The target is a GST N-terminal domain-containing protein: MGRSTEMVLYQAEWCSYCARVRKKMTDLLLDYKTVNVPYSHAERHEVKAASGQTSIPVLVDGDVVLDDDDDIIPYLERKYGAGAQAAS

The starting antibody Fv, with heavy chain (HC) and light chain (LC) each numbered sequentially, is: VH: EVQLVESGGGLVQPGRSLRLSCTASGFQLEYAIMSWVRQAPGKGLEWVAEIRSKEYNYHTEYAESVKGRFTISRDDSKSIVYLQMNSLRTEDTALYYCTRTGKTSDAMHNIDIFYLVVWGKGTTVTVSS VL: DIQMTQSPSSVSASVGDRVTITCRASQSIINVLNWYQQKPGKAPKLLIYAADILRSGVPSRFSGSGSGTDFTLTISSLQPEDFASYFCQQSYSHPWTFGGGTKVEME

Predicted starting complex, target first:
Amino acid sequence: MGRSTEMVLYQAEWCSYCARVRKKMTDLLLDYKTVNVPYSHAERHEVKAASGQTSIPVLVDGDVVLDDDDDIIPYLERKYGAGAQAAS
Amino acid sequence: EVQLVESGGGLVQPGRSLRLSCTASGFQLEYAIMSWVRQAPGKGLEWVAEIRSKEYNYHTEYAESVKGRFTISRDDSKSIVYLQMNSLRTEDTALYYCTRTGKTSDAMHNIDIFYLVVWGKGTTVTVSS
Amino acid sequence: DIQMTQSPSSVSASVGDRVTITCRASQSIINVLNWYQQKPGKAPKLLIYAADILRSGVPSRFSGSGSGTDFTLTISSLQPEDFASYFCQQSYSHPWTFGGGTKVEME
């Protein structure tokens, strides 16, 4: 308890950068909803609506929207890492 | 806001050395792939060097024109990327940009695609007698 | 090394014109082709990556197409702020290389 139930990860299982984010979320015991995307960028309407662009991964955590695993991972560690799980 | 600020440029004689610095803010440098790109006066763009993150053992790549003379390095705790330029030549005269590399996966082709997503304003290096 | 040949080197156009810029790679780069815009005195700015994917915030009048060796950047209706130089760049293999650039200037 302390996990955000509002986090959404736009992703695909074949995406290696998405896998990096999923591993971080697993290591932090975070709950999240996945939205899987089609191969075609033109068909990625939901991720485009959320982030203004079509590449994955995209994390939505409340008002925070991040569209690069190299930004997502340090965000997750900073907000939910050391101490955050203990506080919840 | 994400920013890259270069410094350390100047006027130097051929054969001398300079060290460029790139200060990153608004993101955690530790996770980023970084490059230097240069542009000679009135000319196009030339990629110079790349350094990957700690996860990739700080792997580096260099353009052939600078290999053996230039060294890219980073200090993640200070959020700084460096370009050590030794044995400078007149053809090294350029505006030097620090850049952050973005990436995406393409499953249809089983490849990764890299692109230069953030650019600094550049710092000018002039090599002349 | 992969050579990137960009054409034309310059084009004169008016606001509202459709502008097409081409880029050819010396070998297949699949879709690993990026486009950058550079205004005078400014740093380059990423417009398109992976041949046809627009960066966040780039107007929809910009589009990219192509795969393999032949790539195209299209501006469907030129605006005053689009007068600039445009560069293609491959990141398929090191060293990464740029095309020679295309200057889009007012007629």

All structures and binding effects here are model predictions, so experiments might show something different.

The first mutant combines HC F27N, HC R100K and LC Y49N. HC F27 grazes target D71, HC R100 forms salt bridges with target D68 and D71, and framework residue LC Y49 hydrogen-bonds to target S55. The result is a predicted loss against the starting design. No reliable pose emerges, and although lysine keeps the positive charge, its effect cannot be separated from the others.

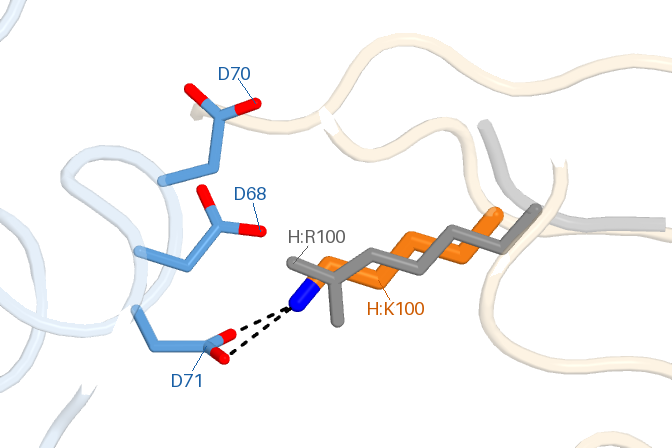
HC R100K, with the old side chain in gray, the new one in orange and target D68, D70 and D71 in blue. The close-ups each come from a single predicted structure, whose polar contacts are dashed; a bond that most other predictions lack is treated as absent in the text.

HC T104N changes a CDR-H3 threonine that hydrogen-bonds to target S55. This mutant scores below the starting design. Its placement is uncertain, but asparagine can also form hydrogen bonds, so threonine's branched shape may be what is missed.

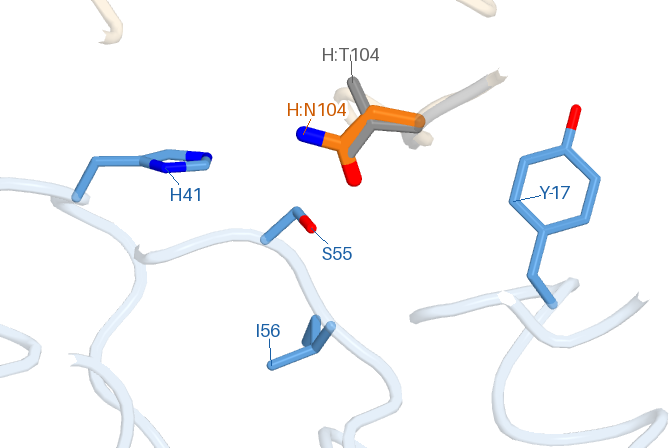
HC T104N beside target Y17, H41, S55 and I56.

Next come HC Y31T, HC G102Y and LC Y49R. In CDR-H1, Y31 rests against target D70, I73 and P74; HC G102 has no steady partner, and LC Y49 bonds to target S55. A large predicted loss follows. With no dependable pose, the cause could lie in any of these changes of size or charge.

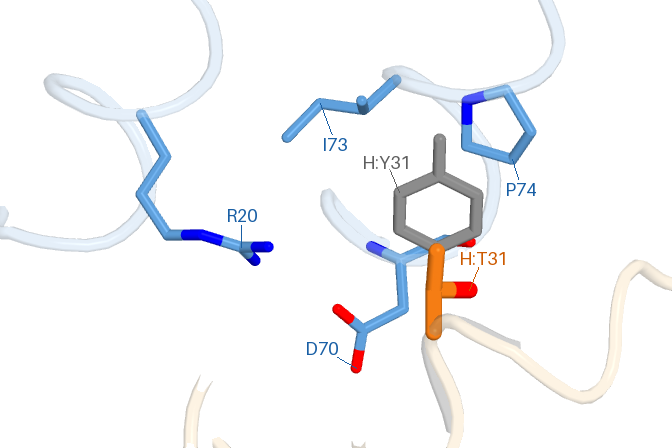
HC Y31T, laid onto the earlier design's pose, with target R20, D70, I73 and P74.

HC Y31F, R100V and F114Q together alter the tyrosine lying on target D70, I73 and P74, the arginine paired with target D68 and D71, and a CDR-H3 phenylalanine that brushes target Y17. The combination is predicted to destabilize the complex greatly. Its contacts are unresolved, but valine cannot form salt bridges, which may contribute.

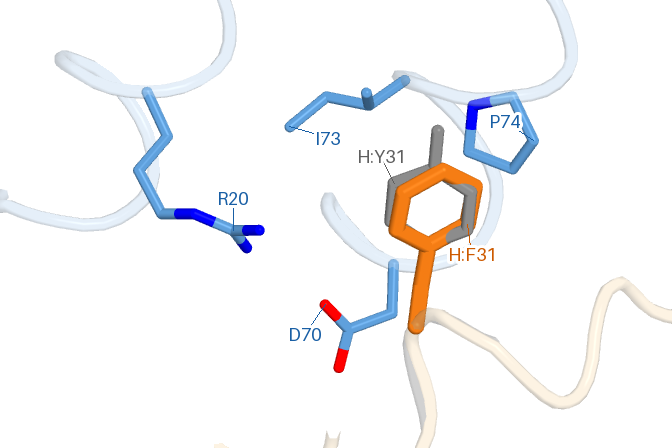
HC Y31F, overlaid on the earlier design's pose, with target R20, D70, I73 and P74.

HC Y31I alone replaces the ring on target D70, I73 and P74 with a branched aliphatic group. It scores far below the starting design and yields no trustworthy pose. Hydrophobicity alone seems insufficient; this helical surface probably suits a broad, flat ring.

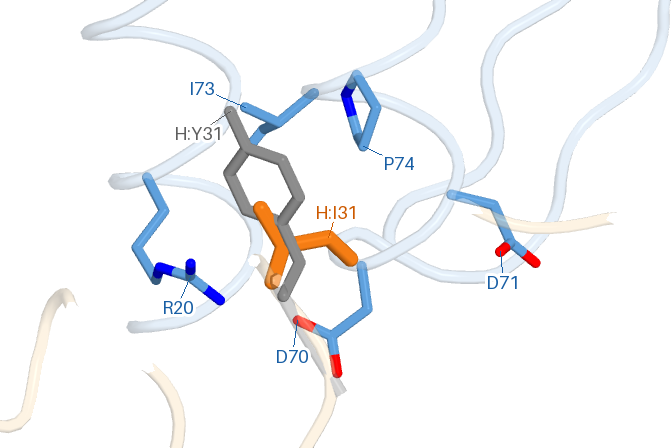
HC Y31I near target R20, D70, D71, I73 and P74.

HC K103R changes a CDR-H3 lysine that lies against target Y17 and forms salt bridges with target D68, D69 and D70, close to the like-charged target R20. The mutation brings a predicted loss. The geometry is unclear, but arginine's wider tip may fit poorly between the acids and that neighboring positive charge.

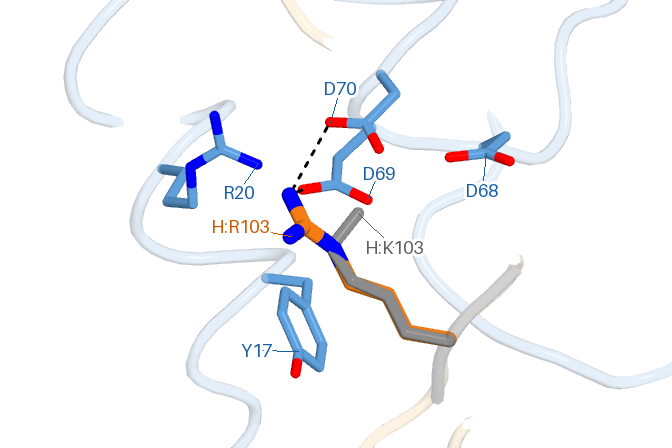
HC K103R among target Y17, R20, D68, D69 and D70.

HC Q28F and R100L replace a CDR-H1 glutamine touching target P74 and the arginine bridging target D68 and D71. The pair scores far below the starting design. The mutant cannot be placed confidently; leaving those aspartates without their positive partner is a plausible cause, though the phenylalanine may also matter.

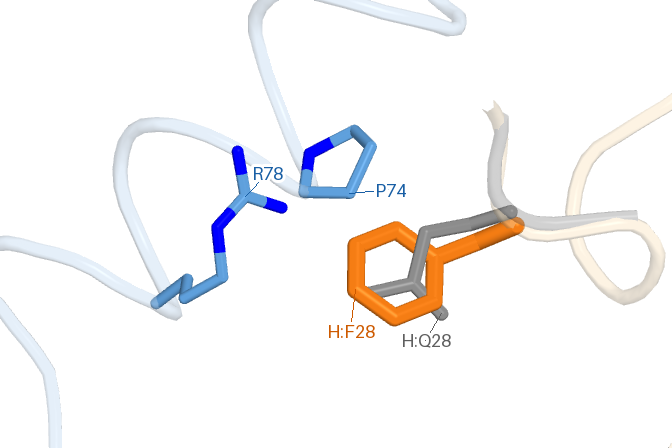
HC Q28F, superimposed on the earlier design's pose, with target P74 and R78.

LC I53L reshapes a CDR-L2 side chain that rests on target H41. It gives a predicted gain and is carried forward in the best design so far. Leucine touches the same histidine, so the contacts do not explain the difference; moving the branch outward may ease the fit.

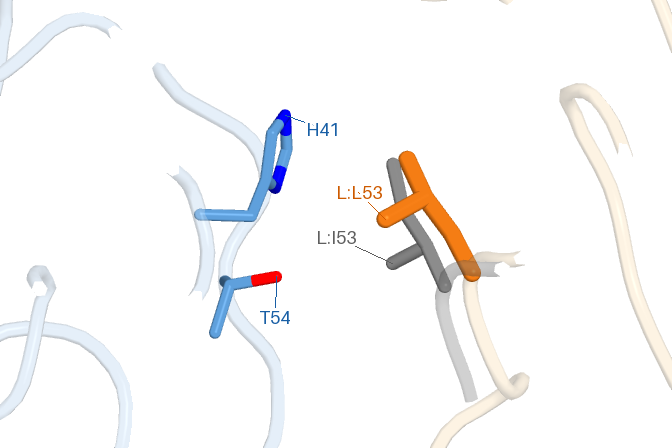
LC I53L beside target H41 and T54.

On that background come HC Q28I and S105Y. HC Q28 contacts target P74, while S105, in CDR-H3, hydrogen-bonds to target S16 and leans on target Y17. The pair is predicted to stabilize the complex, and both are kept. Isoleucine reaches target R78 as well as P74. Tyrosine gives up the hydrogen bond but spans target W14 and Y17, while HC D112 stops packing against the latter. Broader nonpolar contact at either site may account for the gain.

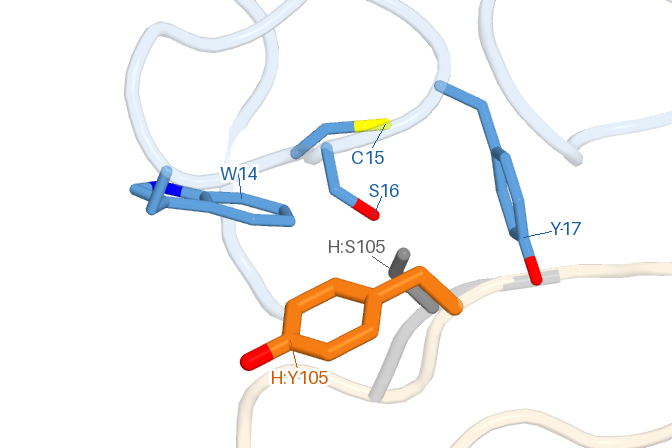
HC S105Y with target W14, C15, S16 and Y17.

The next mutant carries HC I28L, HC E55Y and LC S56V. HC I28 covers target P74 and R78, E55 in CDR-H2 forms a salt bridge with target R20, and S56 in CDR-L2 touches target Q53. It scores far below the best design so far. Leucine retains only target P74, tyrosine finds no steady partner, and valine still meets target Q53. The missing salt bridge and reduced packing are both likely contributors.

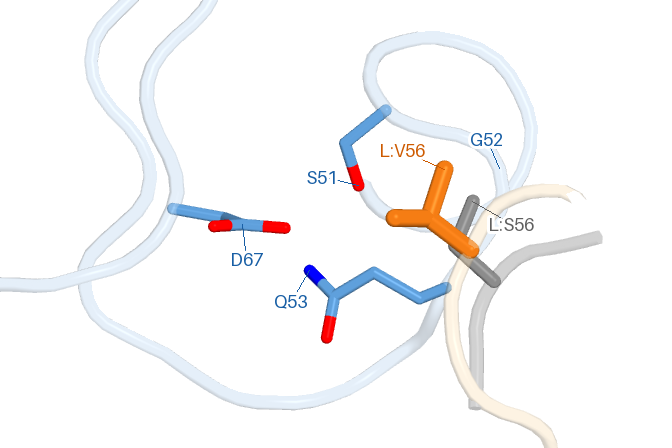
LC S56V near target S51, G52, Q53 and D67.

LC L53Q puts an amide in place of the leucine on target H41. The predicted loss is large, even though glutamine keeps that contact and adds hydrogen bonds to target H41 and T54. Those bonds may not repay the cost of stripping water from a polar group.

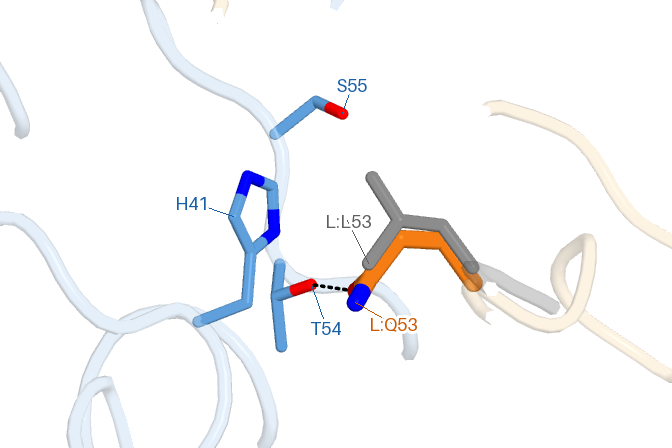
LC L53Q with target H41, T54 and S55.

HC T104G and LC L53D remove the side chain bonded to target S55 and place an acid where leucine meets target H41. Together they are predicted to destabilize the complex severely. No reliable pose is available; a looser CDR-H3 loop or a partly buried charge could be responsible.

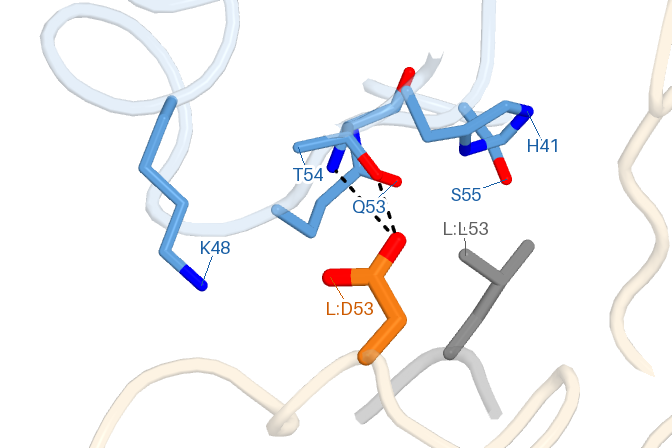
LC L53D near target H41, K48, Q53, T54 and S55.

LC S56T adds a methyl group to the serine against target Q53. It scores about level with the best design so far, and serine stays. Threonine only skims target S51, G52, Q53 and D67, suggesting that the extra methyl finds little to grip.

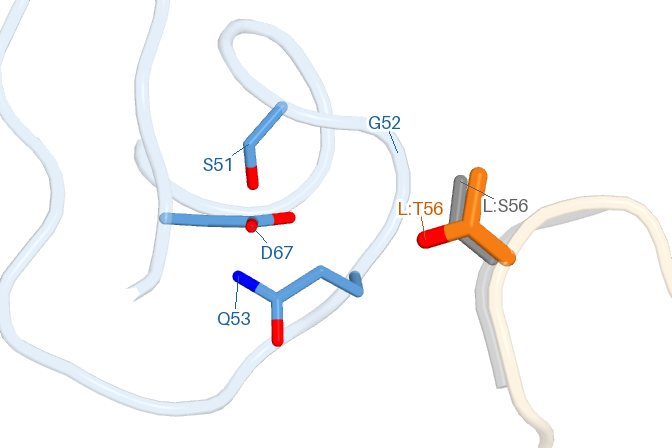
LC S56T beside target S51, G52, Q53 and D67.

HC F27L, R100V and Y105W change the phenylalanine grazing target D71, the arginine paired with target D68 and D71, and the tyrosine on target W14 and Y17. The outcome is a large predicted loss, with no settled pose. Removing the arginine's charge is again a plausible cause, so tryptophan cannot be judged separately.

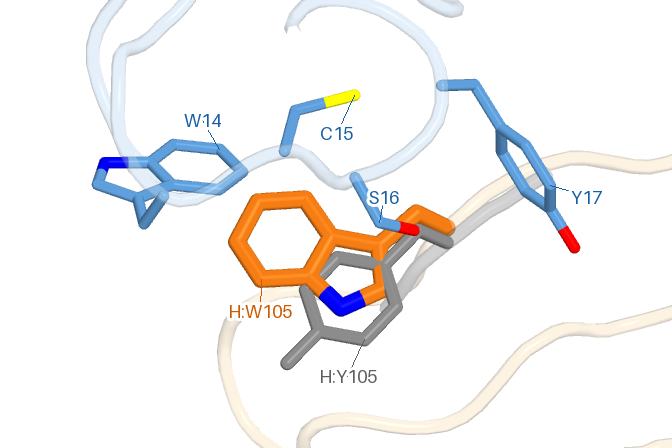
HC Y105W, laid onto the earlier design's pose, with target W14, C15, S16 and Y17.

HC Y31N substitutes a small polar residue for the ring covering target D70, I73 and P74. This mutant scores far below the best design so far. Asparagine reaches only target D70, supporting the idea that covering the two nonpolar residues is much of tyrosine's value.

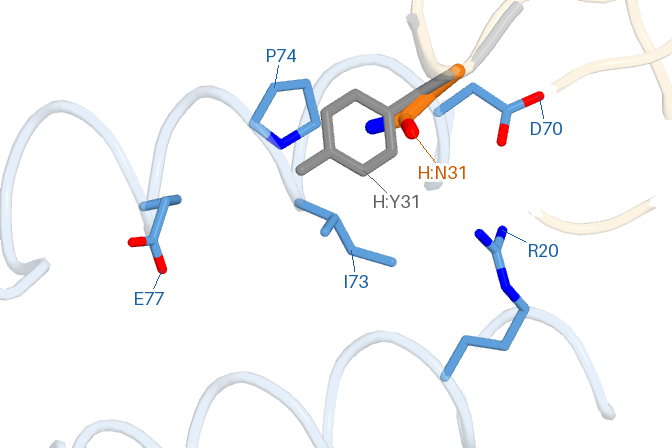
HC Y31N with target R20, D70, I73, P74 and E77.

HC G102S gives a side chain to a CDR-H3 position with no steady target contact. It is predicted to stabilize the complex and is retained. Serine hydrogen-bonds to target D68, and HC D112 again packs against target Y17. A small hydroxyl probably suits this acidic patch, and replacing glycine may also steady the loop.

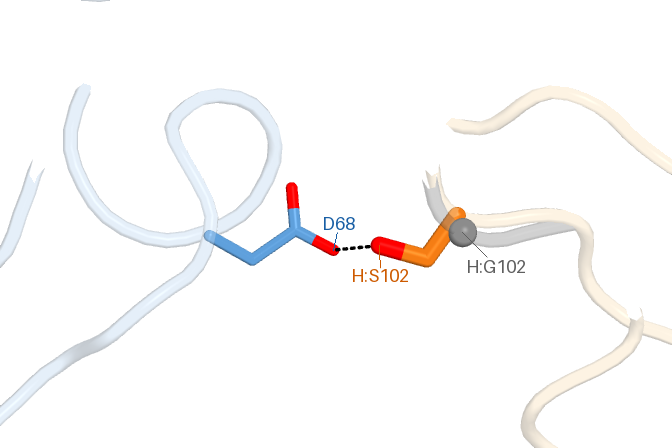
HC G102S beside target D68.

HC I33Q, T104I and A107P come together. In CDR-H1, I33 has no steady partner; in CDR-H3, T104 bonds to target S55 and A107 rests on target W14 and Y39. The mutant scores above the best design so far, and all three are kept. Glutamine still has no steady partner, isoleucine only brushes target Y17 and S55, and proline keeps alanine's contacts. HC K103 loses its salt bridge to target D68, and LC Y49 loses a hydrogen bond to target Q53. The contacts do not explain the gain. Proline may stiffen the loop while isoleucine preserves threonine's branching, but neither is tested alone.

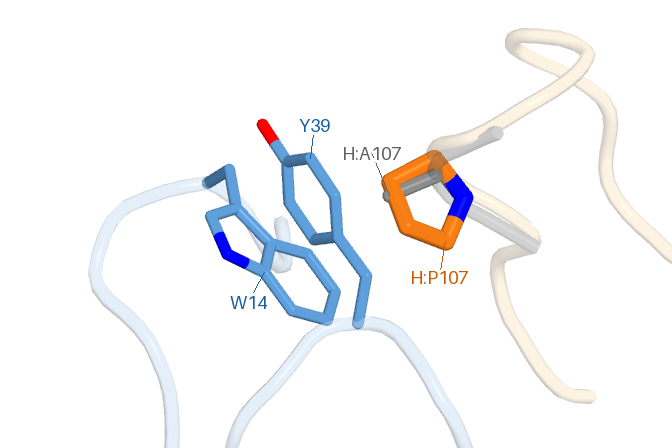
HC A107P with target W14 and Y39.

This last mutant is the overall best and is predicted to bind far better than the start. It carries HC Q28I, I33Q, G102S, T104I, S105Y and A107P, plus LC I53L: VH: EVQLVESGGGLVQPGRSLRLSCTASGFILEYAQMSWVRQAPGKGLEWVAEIRSKEYNYHTEYAESVKGRFTISRDDSKSIVYLQMNSLRTEDTALYYCTRTSKIYDPMHNIDIFYLVVWGKGTTVTVSS VL: DIQMTQSPSSVSASVGDRVTITCRASQSIINVLNWYQQKPGKAPKLLIYAADLLRSGVPSRFSGSGSGTDFTLTISSLQPEDFASYFCQQSYSHPWTFGGGTKVEME

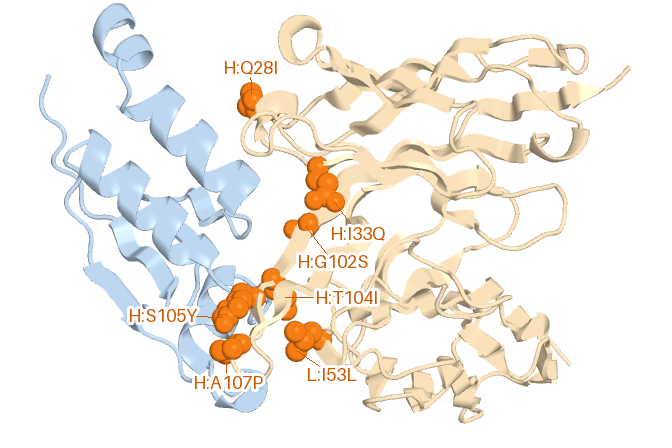
The final complex, with the target in pale blue, the binder in pale orange and side chains that differ from the start as orange spheres.

The predictions favor a binder that meets target D68 through D71 with positive charges and a small hydrogen-bond donor: arginine at HC 100, lysine at HC 103 and serine at HC 102. Glutamate at HC 55 complements the nearby target R20.

Around these charges, they favor well-fitted packing, most clearly tyrosine at HC 31 on target I73 and P74, and leucine at LC 53 on target H41. Isoleucine at HC 28 against target P74 and R78, and tyrosine at HC 105 and proline at HC 107 around target W14, have support only from combined mutations. HC D112 and LC Y49 supply hydrogen bonds to target Y17 and S55, respectively.

The predictions argue against smaller, nonaromatic residues at HC 31, polar ones at LC 53, arginine at HC 103 and asparagine at HC 104. Every mutant that replaces HC R100 or E55 also scores lower, though always alongside other changes. On this target, conserving a charge or adding a hydrogen bond appears to pay only when the side chain also suits its surroundings.